The starting design was an 83-residue helical minibinder set against the C-terminal part of shikimate kinase from Chlamydia.

Target sequence: MNIFLCGLPTVGKTLFGKAFAKYLSISFFDIDDLIVSNYSNKLYSSAREVFQAVGEKEFASLEVQALLALPPNHSIIALGGGTIMHQEAFDIIKNKGTLVYLSLPITDIYKRLLQRGLPARFEKAASVKEVLQQRINRMQCIADYHFPLNHVNLLDEHSLSSACESLNTLLNL

Starting design: SPFIENLGRGTIKAIFKMLVKKFGIDADIDALFRRYKTTRENLAEFLRRYGTPEVREEFLRLFAKYLPDVEPLTLADLDEIVQ

Co-folded model of the target and the binder:
């Protein structure tokens, strides 16, 4: 079985996903990294740059290709922010494994985004929270499992190990 | 918000399994989820069959724990769902 992780930016999806893969002694993949590596590493260094170059429709096709190339099982996969927004990508995910939504209260996400710096031309904080809530509602609807990270210290090995054990228990009930 | 109707069925199923273990309930939770296809139906049927006051309170605690980004349910909400 493959385990797919989705969540808002700053939730800690990659850090937690790597820890969980290590806990299970299985492979970890990041879909955005696979797209960059497989598409063209001469011109682009990030999935955002690829998206800007090819647009949403072609990027969704690249996501589908990356998903289809994944092993049939025994992997933890961190999804890109938009991957689950496309029906074809979601259908592949649902067929290949289990979708876990890694969650935080929206206020914690907003605080973390403020620490990184919001875009310079951002006009309203309430508008950002509304967009984030709409994204949360989508992930809440489509994910098989919700798993909160609000009590997990991603920089503490004992906290991470405890969280990995908790998620493993949740998935095997 | 698509509250409860499509909410993470796997997490709700796991919460029910935690409840049956904690309270010693003799229940086939997998069969419940095969028969009823939405989270709302699963919750309504579980609460009708097994929803003592103690089970309902523990469900609310676990719901808030595992779904902290969803508006917390209340006992009145559970009464409405059962109807």
């Amino acid at each position: 079985m493959n385990i797919f992780l989705c969540g808002l930016p700053t939730v800690g999806k990659t850090l937690f996903g790597k820890a969980f893969a290590k806990y299970l002694s299985i492979s970890f993949f990041d879909i955005d990294d696979l797209i960059v590596s497989n598409y063209s590493n001469k011109l682009y260094s990030s999935a955002r740059e690829v998206f800007q170059a090819v647009g949403e429709k072609e990027f969704a096709s690249l996501e589908v290709q990356a998903l289809l190339a994944l092993p049939p099982n025994h992997s933890i996969i961190a999804l890109g922010g938009g991957t689950i927004m496309h029906q074809e990508a979601f259908d592949i995910i649902k067929n290949k494994g289990t979708l876990v939504y890694l969650s935080l209260p929206i206020t914690d996400i907003y605080k973390r985004l403020l620490q990184r710096g919001l875009p310079a031309r951002f006009e309203k904080a309430a508008s950002v929270k509304e967009v984030l809530q709409q994204r949360i509602n989508r992930m809440q609807c489509i994910a098989d499992y919700h798993f909160p990270l609000n009590h997990v210290n991603l920089l503490d090995e004992h906290s991470l190990s405890s969280a990995c054990e908790s998620l493993n228990t949740l998935l095997n009930l | 918000s698509p509250f409860i109707e499509n909410l993470g069925r796997g997490t709700i199923k796991a919460i029910f399994k935690m409840l049956v273990k904690k309270f010693g309930i003799d229940a086939d939770i997998d069969a419940l989820f095969r028969r009823y296809k939405t989270t709302r139906e699963n919750l309504a049927e579980f609460l009708r069959r097994y929803g003592t006051p103690e089970v309902r309170e523990e469900f609310l605690r676990l719901f808030a724990k595992y779904l902290p980004d969803v508006e917390p349910l209340t006992l009145a909400d559970l009464d409405e769902i059962v109807q």

All structures and binding outcomes described here came from a model, and none was measured.

The binder's second helix ran along a target strand and the loop before it. Binder G10 formed a backbone-to-backbone hydrogen bond with target D144, and binder T11 hydrogen-bonded to the backbone of target H146. Further along, binder A14, K17 and M18 gathered around target L173. Binder N6 rested on target C141, and binder L7 and L67 both met target H146. The rest of the binder's 67–70 loop reached target P148, Y101 and Q140. Each trial made one swap in the best design so far, called the baseline.

Trial 1 was D69->I. In the binder loop, D69 lay against target Y101 and hydrogen-bonded to it and to target Q140, which its backbone also engaged. Carrying D69->I, the binder was predicted to be severely impaired relative to the baseline. It could not be placed reliably on the target, plausibly because an isoleucine side chain cannot accept hydrogen bonds.

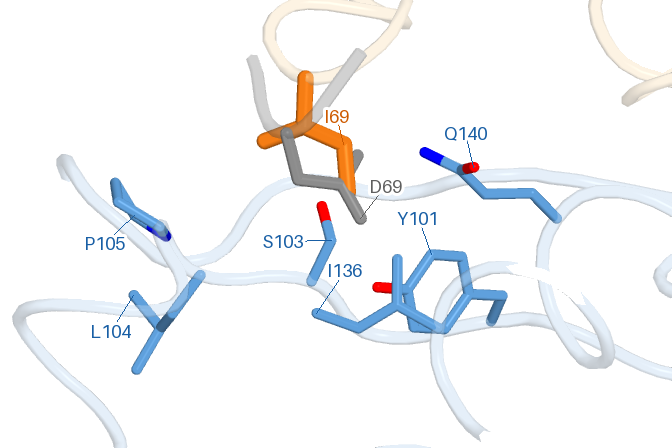
The D69->I swap near target Y101, S103 and Q140, with the old side chain in gray, the new one in orange and target residues in blue. The close-ups each come from a single predicted structure, whose polar contacts are dashed; the text counts only contacts that most of the models share.

Trial 2, N6->L, changed the first-helix residue that rested on target C141. For this variant, predicted affinity fell far below the baseline. Leucine still touched C141, but binder L7 lost its contact with target H146. Although similar in size, the nonpolar side chain may have shifted the adjoining loop.

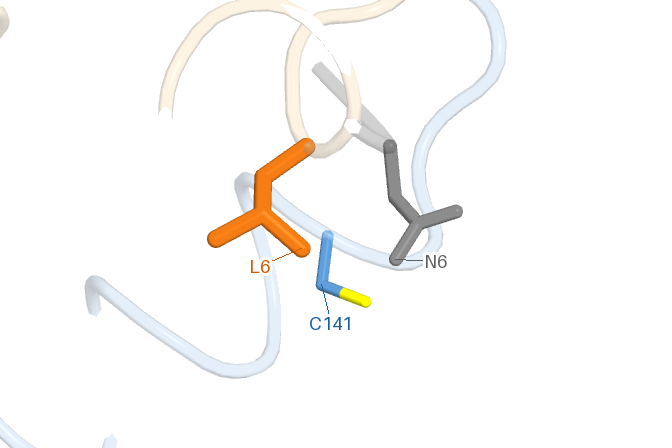
The N6->L swap beside target C141.

Trial 3, T11->V, replaced the second-helix threonine that hydrogen-bonded to the backbone of target H146. The modelled interface bound much worse than the baseline, and no dependable binding geometry emerged. Valine has nearly the shape of threonine, with a methyl in place of the hydroxyl, so the lost hydrogen bond was the likely cause.

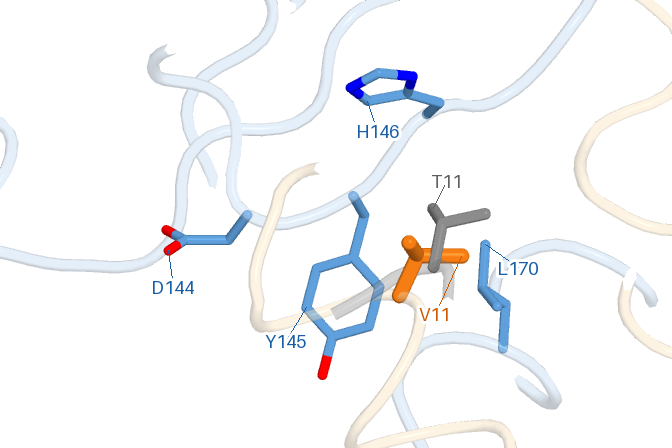
The T11->V swap with target D144, Y145, H146 and L170.

Trial 4 was R9->A, at a second-helix position that only grazed target D144. The predicted binding outlook against the baseline was strongly negative, and the binder's placement became uncertain. So light a contact did not explain the loss, although arginine may have offered longer-range attraction to the aspartate.

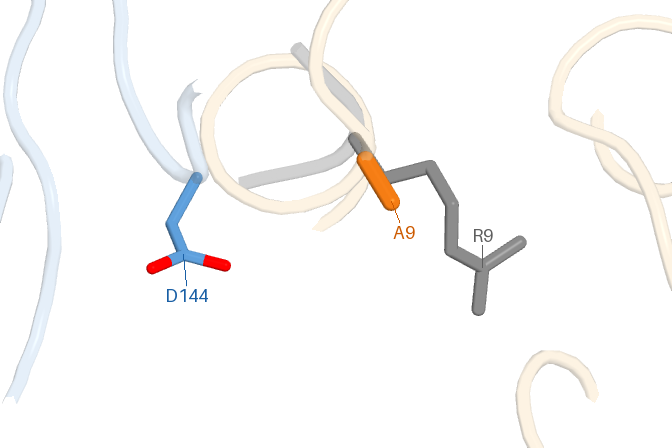
The R9->A swap near target D144.

Trial 5, D69->Q, returned to the loop aspartate bonded to target Y101 and Q140. After the swap, the binder was expected to bind more loosely than the baseline. Glutamine kept the backbone bond to Q140 and leaned on target L104 and P105, but the side-chain hydrogen bonds disappeared, as did the contact of binder L7 with target H146. The longer, neutral side chain apparently could not reproduce the aspartate's fit.

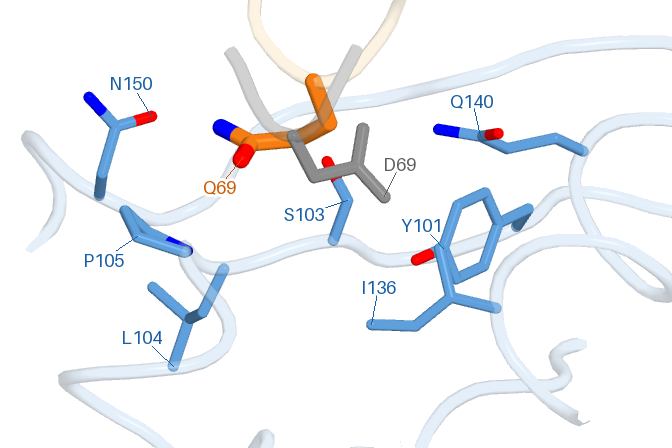
The D69->Q swap among target Y101, L104, P105 and Q140.

Trial 6 was A14->V, where the second helix lay against target L170 and L173. Versus the baseline, the variant was predicted to be by far the weaker binder, and it had no well-defined position on the target. Valine suits leucine neighbours chemically, but its branched side chain may have been too bulky here, and it favors helices less than alanine does.

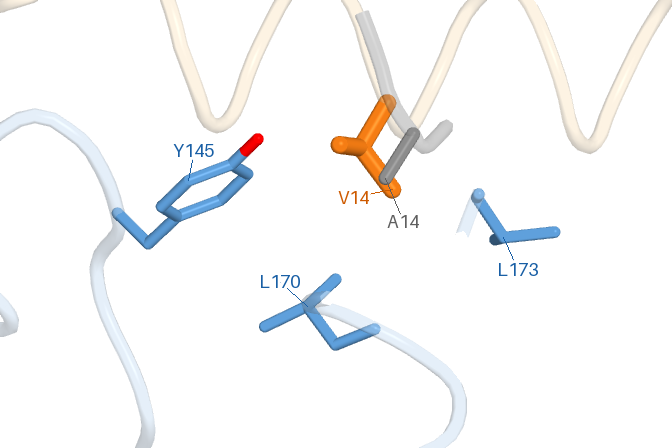
The A14->V swap with target Y145, L170 and L173.

Trial 7, D69->V, put a small hydrophobic residue in place of the aspartate that engaged target Y101 and Q140. With this swap, computed binding was impaired relative to the baseline. Valine touched target S103 and made none of the former hydrogen bonds. Together with isoleucine and glutamine, it suggested that this site preferred a short, charged hydrogen-bond acceptor.

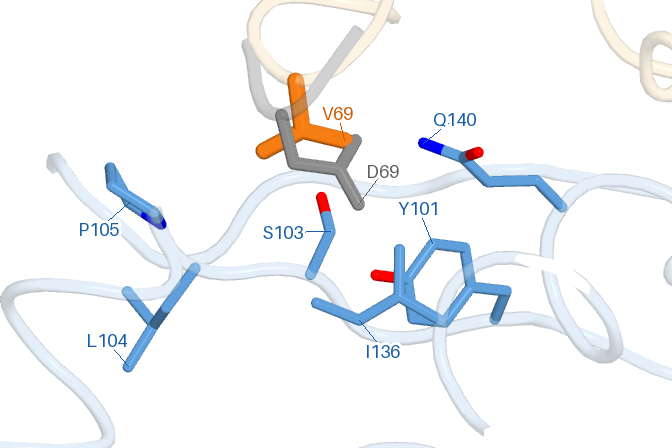
The D69->V swap near target Y101, S103 and Q140.

Trial 8 was Y66->V, at a fifth-helix tyrosine in marginal contact with target H146, P148 and L170. Predicted affinity dropped steeply from the baseline, and the model gave no trustworthy arrangement of the complex. The faint contacts did not account for this, though the ring may have supported the binder's own fold beside the interface loop.

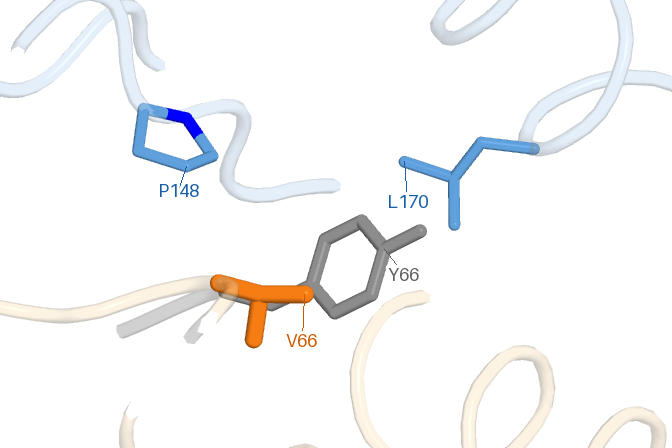
The Y66->V variant laid onto the baseline's pose, with target P148 and L170.

Trial 9, L7->E, altered the loop leucine that sat against target H146. The resulting interface was computed to bind far worse than the baseline, with no reliable placement from which to read new contacts. Glutamate probably removed useful nonpolar packing, and its charge may have been unwelcome near target D144.

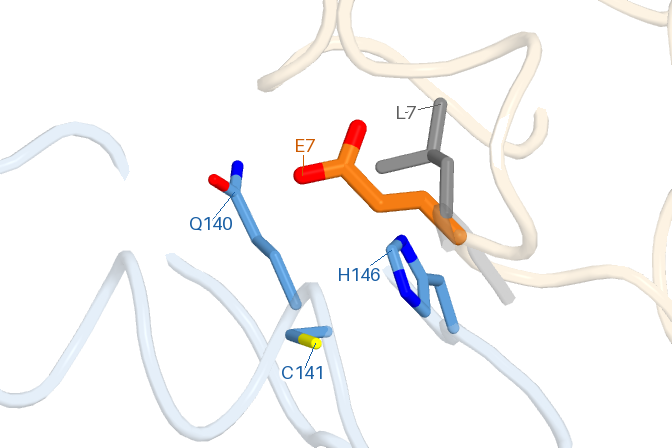
The L7->E swap with target Q140, C141 and H146.

Trial 10 was K65->I, at a fifth-helix lysine that only brushed target P148. The predicted binding outlook was positive relative to the baseline, and the swap was carried forward. Isoleucine touched P148 just as lightly, so direct contacts did not explain the gain. One possibility was that it steadied the end of the helix leading into the binder's 67–70 loop.

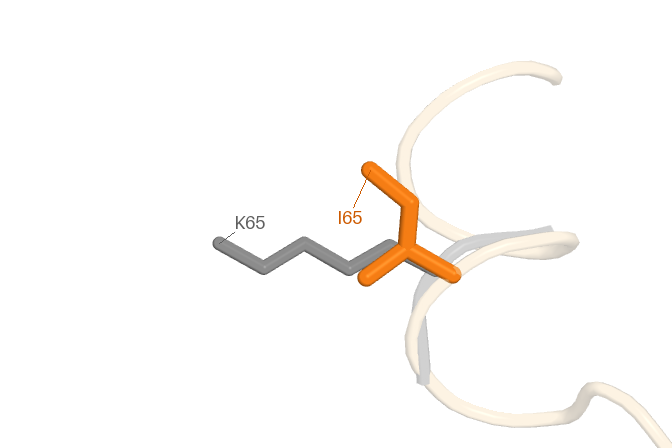
The K65->I swap, with no target residue close enough to be drawn.

Trial 11 applied P68->K to the new baseline, in which this loop proline rested on target P105 and P148. After the swap, the binder was predicted to bind much more loosely, and its position on the target was unresolved. Proline restricts the backbone and offers a compact nonpolar surface, and a flexible, charged lysine presumably provided neither.

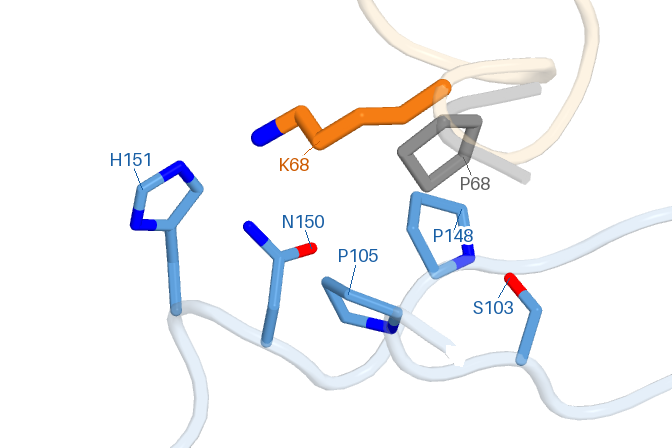
The P68->K swap among target P105, P148 and N150.

Trial 12, G10->I, added a side chain where the second helix made its backbone hydrogen bond with target D144. Against the baseline, the variant was modelled as a much weaker binder. No convincing complex formed, most likely because the branched side chain prevented the two backbones from approaching closely.

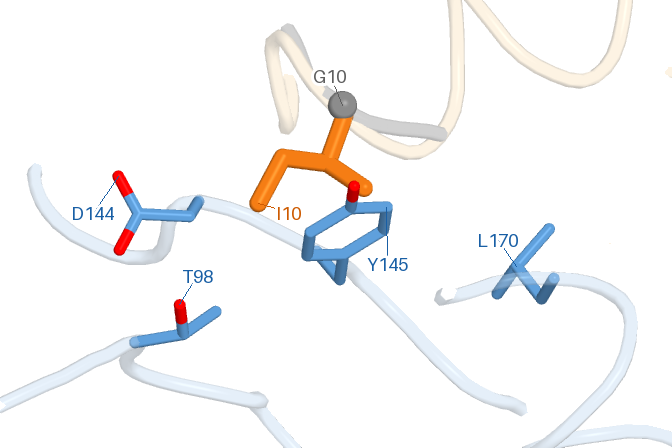
The G10->I variant laid onto the baseline's pose, with target T98, D144, Y145 and L170.

Trial 13 was T11->F, again at the threonine bonded to the backbone of target H146. Carrying phenylalanine, the binder was expected to be greatly impaired compared with the baseline, and it could not be positioned with any certainty. The ring may have crowded the site, but valine had also fared badly, so the missing hydroxyl remained the simplest shared explanation.

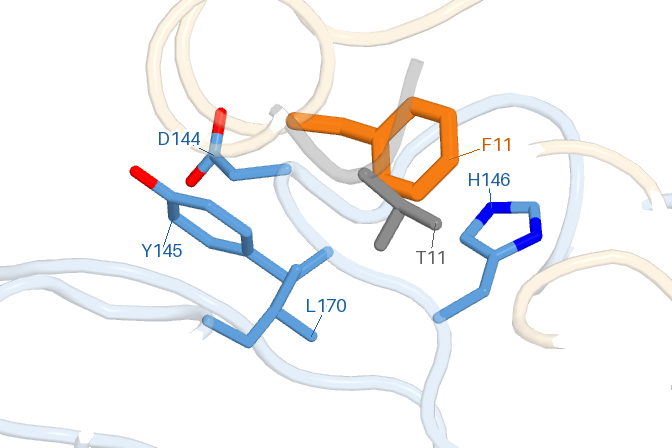
The T11->F swap with target D144, Y145, H146 and L170.

Trial 14, K17->E, reversed the charge of a second-helix lysine that lay against target L173 and hydrogen-bonded to its backbone. Computed affinity fell relative to the baseline. Glutamate made no lasting target contact, and binder A14 and M18 also lost touch with L173. Because L173 ends the target chain, its terminal carboxylate may have attracted lysine and repelled glutamate.

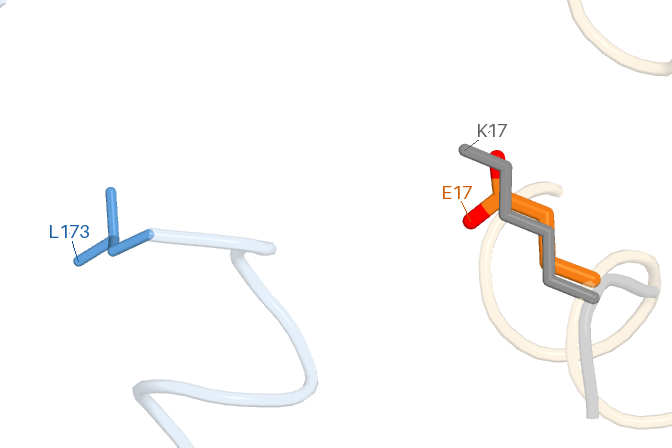
The K17->E swap beside target L173.

Trial 15 was G10->K, at the glycine whose backbone paired with that of target D144. The interface was predicted to bind far worse than the baseline, and no credible bound arrangement was found. Lysine could in principle have paired with the aspartate, so its poor showing alongside isoleucine pointed to a lack of room.

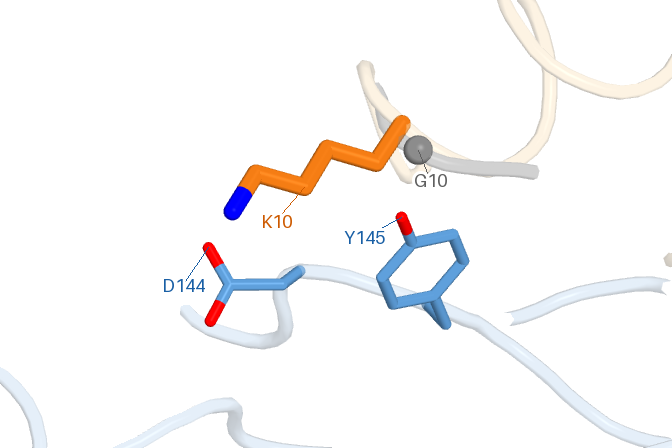
The G10->K swap near target D144 and Y145.

Trial 16, L67->F, changed the loop leucine that leaned on target H146. The computed binding outlook was favorable against the baseline, and the swap was kept. Phenylalanine held the H146 contact, while binder Y66 settled against target P148 and binder P68 gained target N150. The flat aromatic ring may have matched the histidine better and seated the neighbouring residues more closely.

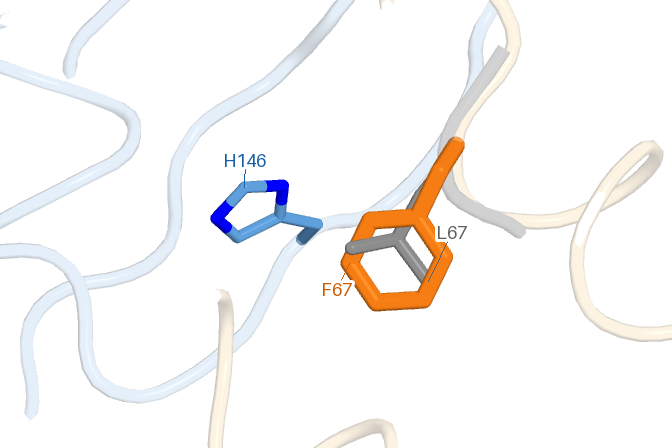
The L67->F swap beside target H146.

The best design overall carried K65->I + L67->F. It was predicted to bind far better than the starting design, and its interface was modelled with confidence.

Final design: SPFIENLGRGTIKAIFKMLVKKFGIDADIDALFRRYKTTRENLAEFLRRYGTPEVREEFLRLFAIYFPDVEPLTLADLDEIVQ

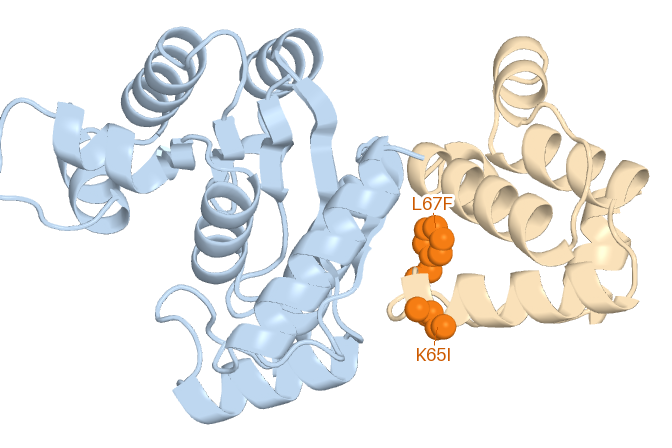
The whole final complex, with the target in pale blue, the binder in pale orange and the side chains that differ from the start as orange spheres.

Overall, the predictions favored a binder that approached the target's D144–H146 backbone closely, with glycine at binder position 10 and the threonine hydroxyl at 11. Against target L170 and L173, they favored a small alanine at 14 and a positive lysine at 17. Around target C141 and H146, the preferred binder residues were a polar asparagine at 6, a nonpolar leucine at 7 and an aromatic phenylalanine at 67. Proline at 68 suited target P105 and P148, and aspartate at 69 suited the hydrogen-bond donors of target Y101 and Q140. Binder positions with little initial contact also mattered, with arginine preferred at 9, isoleucine at 65 and tyrosine at 66. The predictions argued against adding bulk at 10 or 14, placing a negative charge at 7 or 17, giving up the proline at 68, or trading the polar groups at 6, 11 and 69 for hydrophobic ones.